Substitutions in a minibinder modelled against FAM136A

The starting design was a 68-residue minibinder that rested two strands and a helix against a largely helical surface of cnidarian FAM136A. All structures were predicted, and every outcome came from comparing computed interfaces rather than from measurement.

Target sequence: MASEAQANVQRAVEQMLETIEKEKLRPLLREAHLGSARCCENMLLSKDQLEHCMQKTFQPAHEIQSVISNELNHLQDRLTRCAQQCQDNVQDKLSNNSDISLLQKELDICVVKCCDSHIKLIPTIMNRIYDSLKQFQPTF

Starting design: MKKRVLELKNGYVEIYYDDNNKLLLFYRPRDGDPSSILMFFLLMVVAERFAGKEGAVEKLIEFLRRYA

On the binder's third strand, L24 and F26 lay against a patch around target V90, while R28 formed a salt bridge with target D88. The binder's first helix set I37, F40, F41 and M44 against a surface that included target L79, A83, V111 and C115. Each variant was made from, and compared with, the best design so far, called the parent.

F26I, G32N and D33S together were predicted to improve binding. The smaller I26 kept target Q87 but gave up V90, Q91 and L107, and binder E14 and Y16 gained hydrogen bonds to target Q91, perhaps because the ring's removal left room. In the binder loop, N32 reached target T80 and S33 grazed target Q76. No single substitution could be credited, and all three were carried forward.

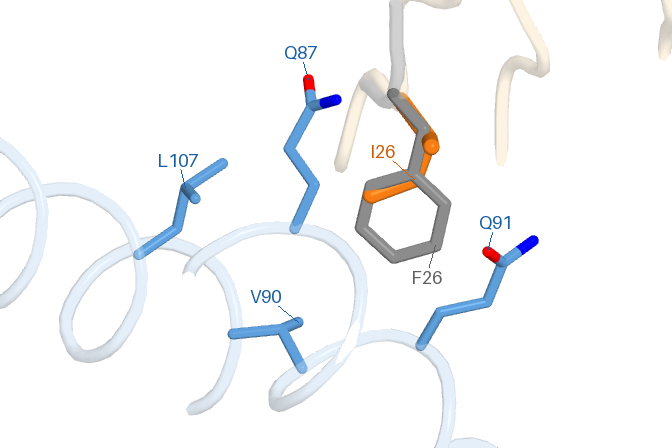
F26I is shown with target Q87, V90, Q91 and L107, with the old side chain gray, the new one orange and target residues blue. Each close-up shows one of several predicted models, with close polar atoms joined by dashes; the text goes by what most predictions agree on, which may be fewer bonds.

K22S, L23I and V45L left predicted binding about the same, and the parent was retained. S22 kept target I100 and added S101, while binder positions 23 and 45 stayed at the fringe of the interface.

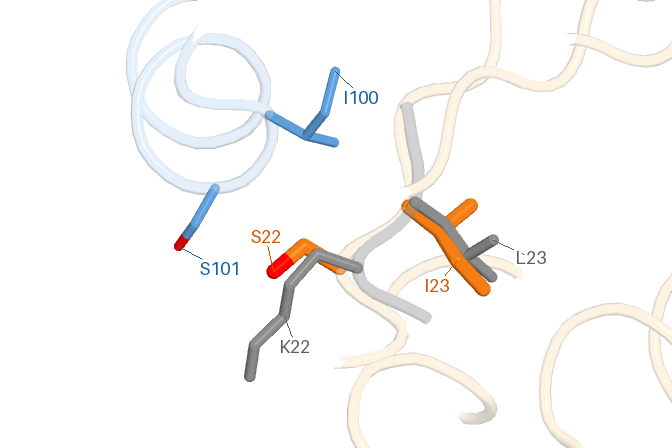
K22S and L23I are shown with target I100 and S101.

The variant with L23I, L25I and R28M came out behind in the prediction. Binder R28 had paired with target D88 and hydrogen-bonded to target Q84 and Q91, whereas the uncharged methionine only brushed Q91. Both isoleucines were peripheral, so the loss of these polar bonds was the likeliest cause.

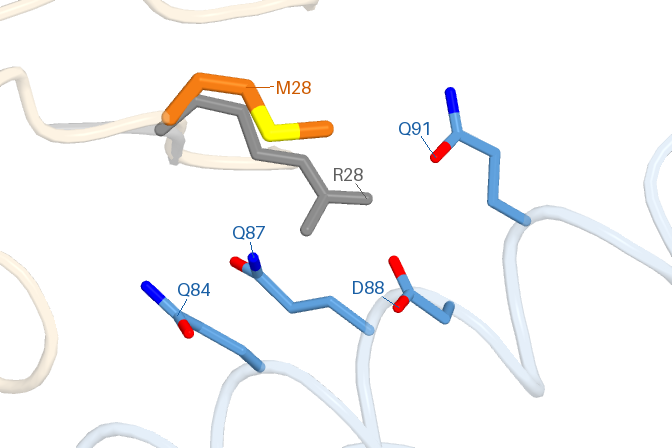
R28M is shown with target Q84, Q87, D88 and Q91.

Y27F, L38V and F40H were predicted to impair binding severely. Binder F40 had covered target A83, Q87 and V111; histidine kept A83 and hydrogen-bonded to Q87 but lost V111. Binder positions 27 and 28 also lost their bonds to target Q84, and V38 made no lasting contact. A smaller, more polar ring may have suited the site of F40 poorly, although that change was not isolated.

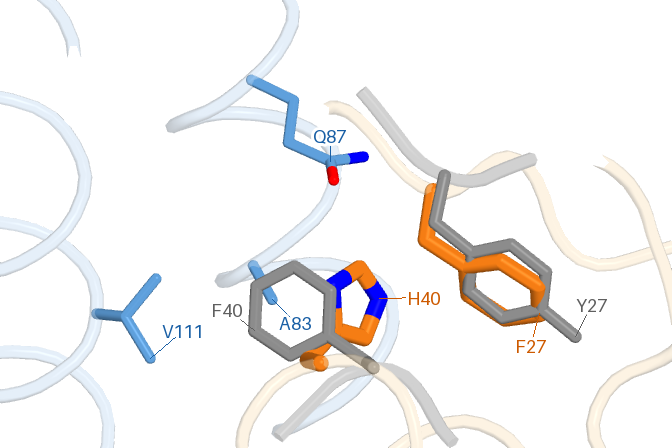
F40H and Y27F are shown with target A83, Q87 and V111.

M1Q, L24F and P34M gave a much poorer predicted binder, which could not be placed reliably on the target. In the parent, L24 had nestled among target V90, L94, L103 and Q104, where a phenyl ring might not fit. Disturbing binder M1 on target L94 and I100, or binder P34 on target Q76, could also have contributed.

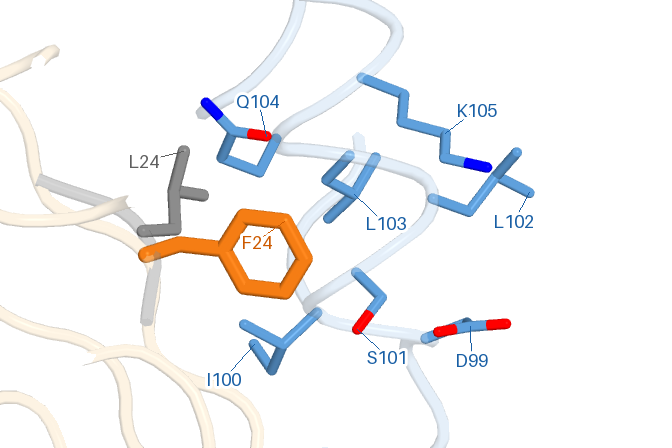
L24F is laid onto the parent's pose near target I100, L103 and Q104.

E14Y, Y16F and Y17W were predicted to diminish binding. F16 still lay against target L94 but lacked the hydroxyl that had bonded to target Q91, and Y14 lost the glutamate's bond to the same residue. W17 remained marginal, suggesting that the polar partners of target Q91 mattered.

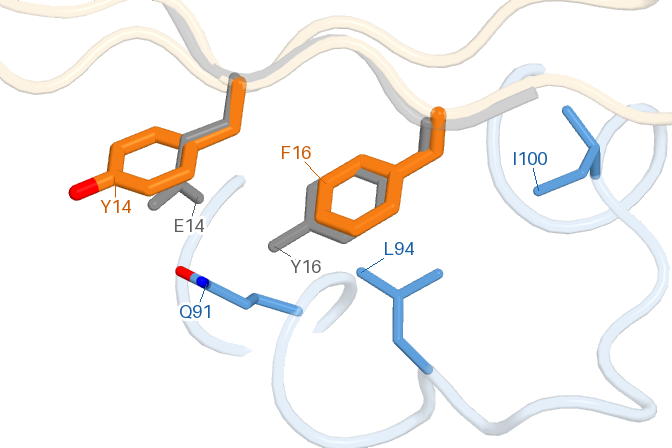
Y16F and E14Y are shown with target Q91, L94 and I100.

With L23I, R28I and F40L, the design fell far behind in the prediction. I28 lost all of the arginine's bonds to target Q84, D88 and Q91, and I23 stayed peripheral. L40 reached the same target residues as phenylalanine, though perhaps less snugly; the contacts alone did not explain why the drop exceeded that of the R28M variant.

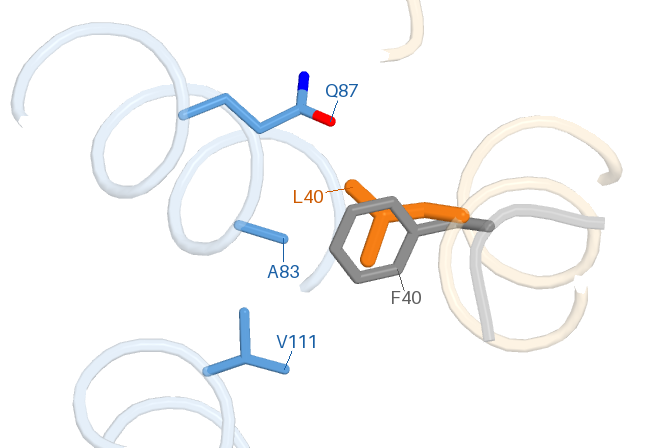
F40L is shown with target A83, Q87 and V111.

Y27Q, F40M and F41L sharply diminished predicted binding and left no dependable model of the complex. The parent's F40 and F41 had shared target V111, with F41 also reaching target A2, Q6 and C115. Aliphatic side chains may have been unable to replace these broad rings, though the loss of binder Y27 could also have mattered.

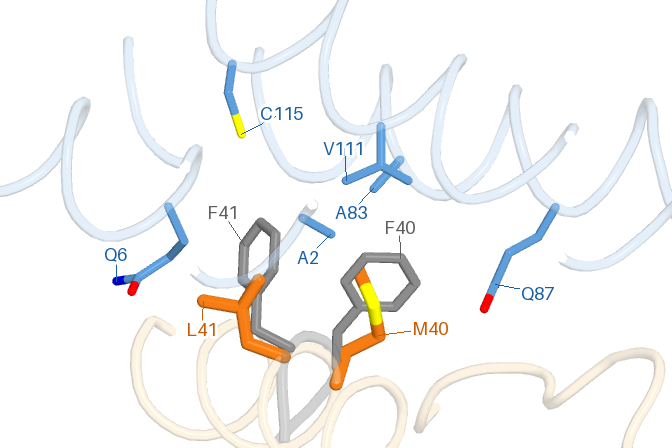
F41L and F40M are laid onto the parent's pose near target Q6, A83, V111 and C115.

M1F, I37V and V45Y came out level with the parent in the prediction and were not kept. F1 added target S95, the shorter V37 lost target L79, and Y45 only skimmed target S3. Small gains and losses may have cancelled.

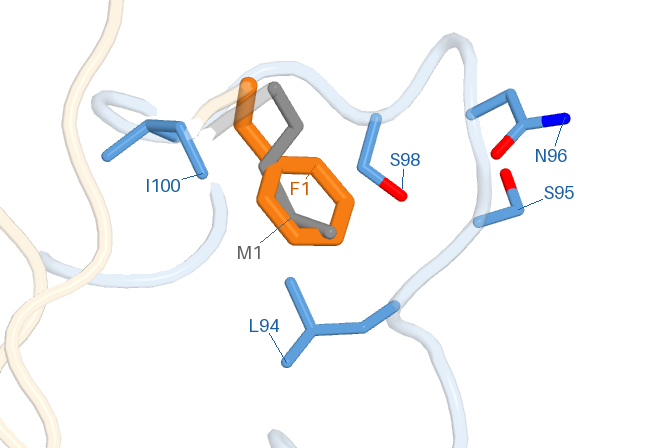
M1F is shown with target L94, S95 and I100.

K22E, Y27F and L42H made little difference to predicted binding, so the parent stood. E22 added target S101, and binder position 42 remained out of contact. F27 preserved the backbone hydrogen bonds to target Q84 and Q87, which do not involve the tyrosine hydroxyl. Y27F was therefore an unlikely cause of the earlier drop with L38V and F40H.

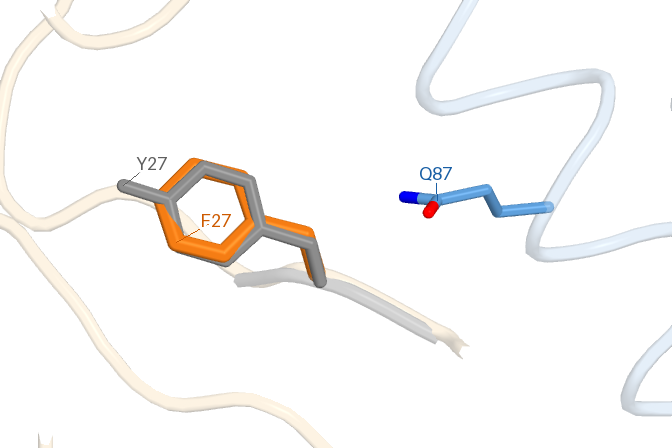
Y27F is shown with target Q87.

M1Y, F40K and M44F were predicted to impair binding greatly, and the binder's placement became uncertain. Lysine would bring a charge to the nonpolar surface of target A83 and V111. A rigid ring might also crowd the space that the flexible binder M44 had filled among target A2, L107, D108 and V111.

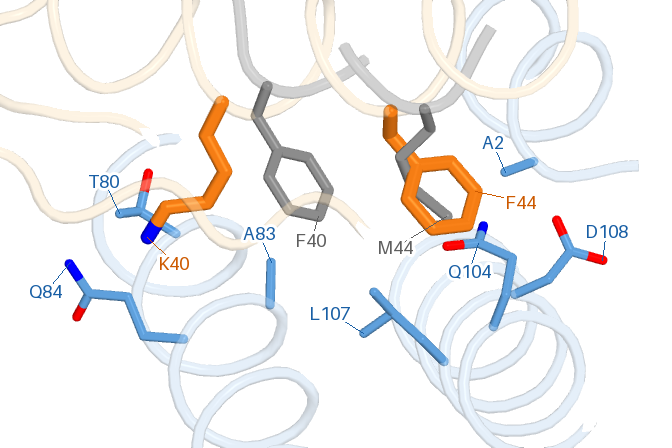
M44F and F40K are shown with target A2, A83, L107 and D108.

Combining Y16I, L24F and F41Y produced a far poorer predicted binder with no trustworthy docked position. Isoleucine could not supply the hydrogen bond from binder Y16 to target Q91, and Y41 would add a hydroxyl near target V111 and C115. L24F again accompanied a large loss, consistent with crowding but not proof of it.

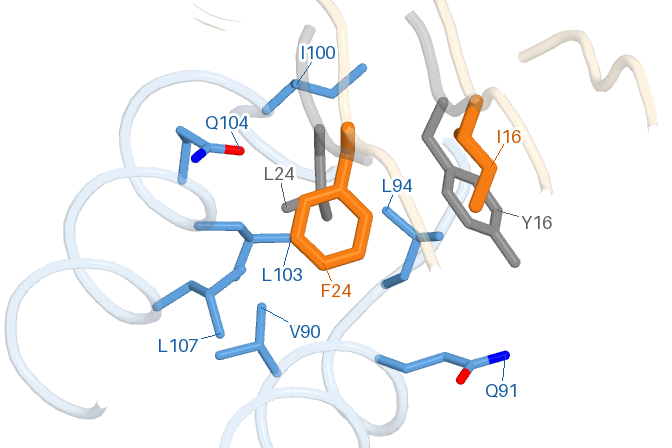
L24F and Y16I are shown with target V90, Q91, L94 and L103.

K22Q, I37L and V45E were predicted to boost binding. Q22 touched target S101 as well as I100, L37 kept target L79 while releasing Q76, and E45 settled against target S3, which valine had scarcely reached. A better fit around the rim may have outweighed the lost contacts of binder M1 with target L94 and binder Y27 with target Q84. This variant became the parent.

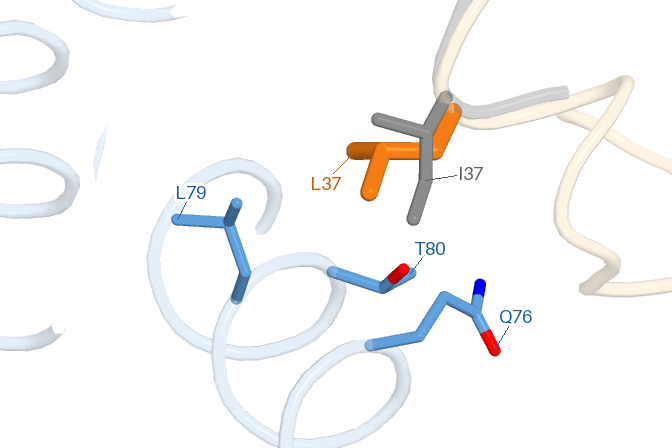
I37L is shown with target Q76, L79 and T80.

L24G, Y27H and F41M came out far behind in the prediction, without a credible bound arrangement. Glycine removed the side chain that had filled the patch of target V90, L94, L103 and L107, and methionine replaced the ring lying on target Q6, L79, V111 and C115. Lost hydrophobic packing was a plausible cause, though Y27H could not be excluded.

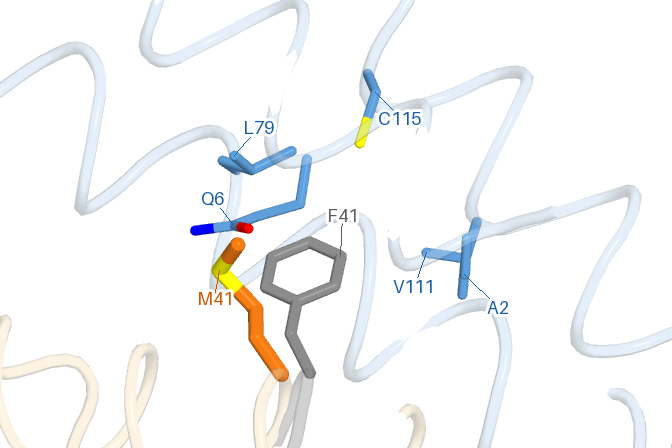
F41M is laid onto the parent's pose near target Q6, L79, V111 and C115.

After Q22E, Y27F and P29M, predicted binding was essentially unchanged, and the parent was kept. E22 and F27 reproduced their predecessors' contacts. M29 gained target T80, while binder E48 lost its contact with target M1.

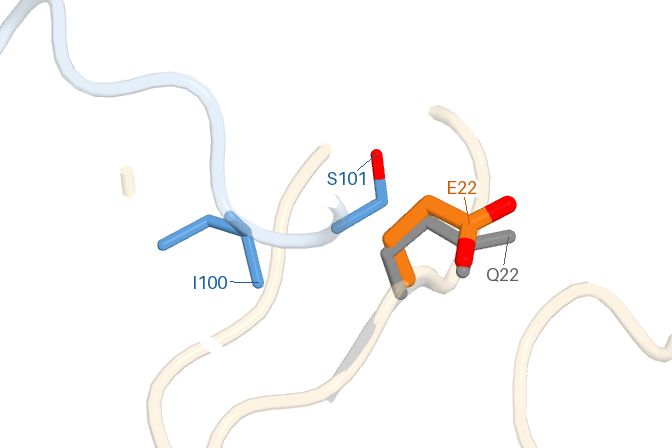
Q22E is shown with target I100 and S101.

E14L, Y27N and P34Q strongly impaired predicted binding, and no reliable complex emerged. Leucine could not maintain the hydrogen bond from binder E14 to target Q91. Asparagine might have weakened the strand whose backbone bonded to target Q87, and losing the proline might have loosened the start of the binder helix beside target Q76.

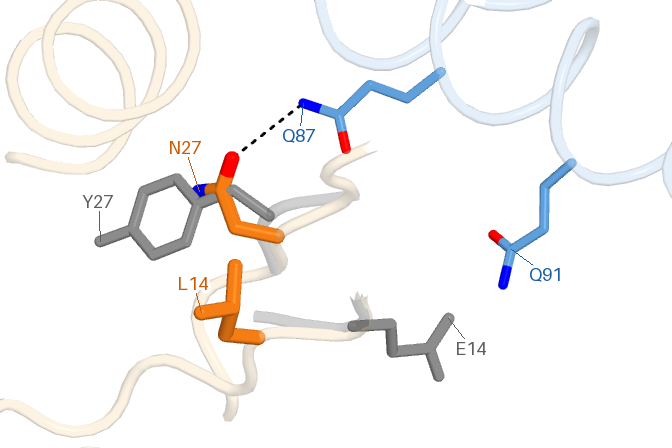
Y27N and E14L are shown with target Q87 and Q91.

The best design overall carried K22Q, F26I, G32N, D33S, I37L and V45E. It was a better predicted binder than the starting design, and its interface was modelled with confidence.

Final design: MKKRVLELKNGYVEIYYDDNNQLLLIYRPRDNSPSSLLMFFLLMEVAERFAGKEGAVEKLIEFLRRYA

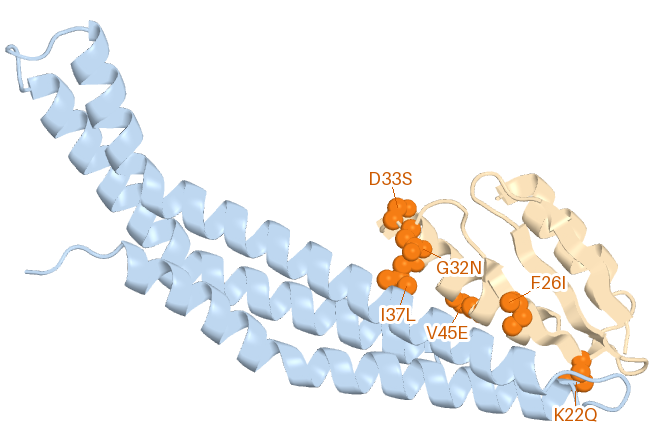
The final complex is shown with the target pale blue, the binder pale orange and the side chains that differ from the start as orange spheres.

Because substitutions came in groups, the preferences at individual positions remained inferences. The predictions favored a hydrophobic core on the binder: leucine at 24 for the patch around target V90, phenylalanines at 40 and 41 around target V111, and methionine at 44 beside them. They also favored polar partners for target D88 and Q91, supplied by binder R28, E14 and Y16, with the compact I26 nearby. Binder position 27 bonded through its backbone and accepted tyrosine or phenylalanine. Binder positions 22, 37 and 45 tolerated variety, with glutamine, leucine and glutamate the preferred combination, alongside N32 and S33 in the loop. The predictions argued against enlarging or removing the side chain at 24, replacing either phenylalanine at 40 and 41, placing smaller polar residues at 27, or trading the polar bonds at 14, 16 and 28 for hydrophobic bulk.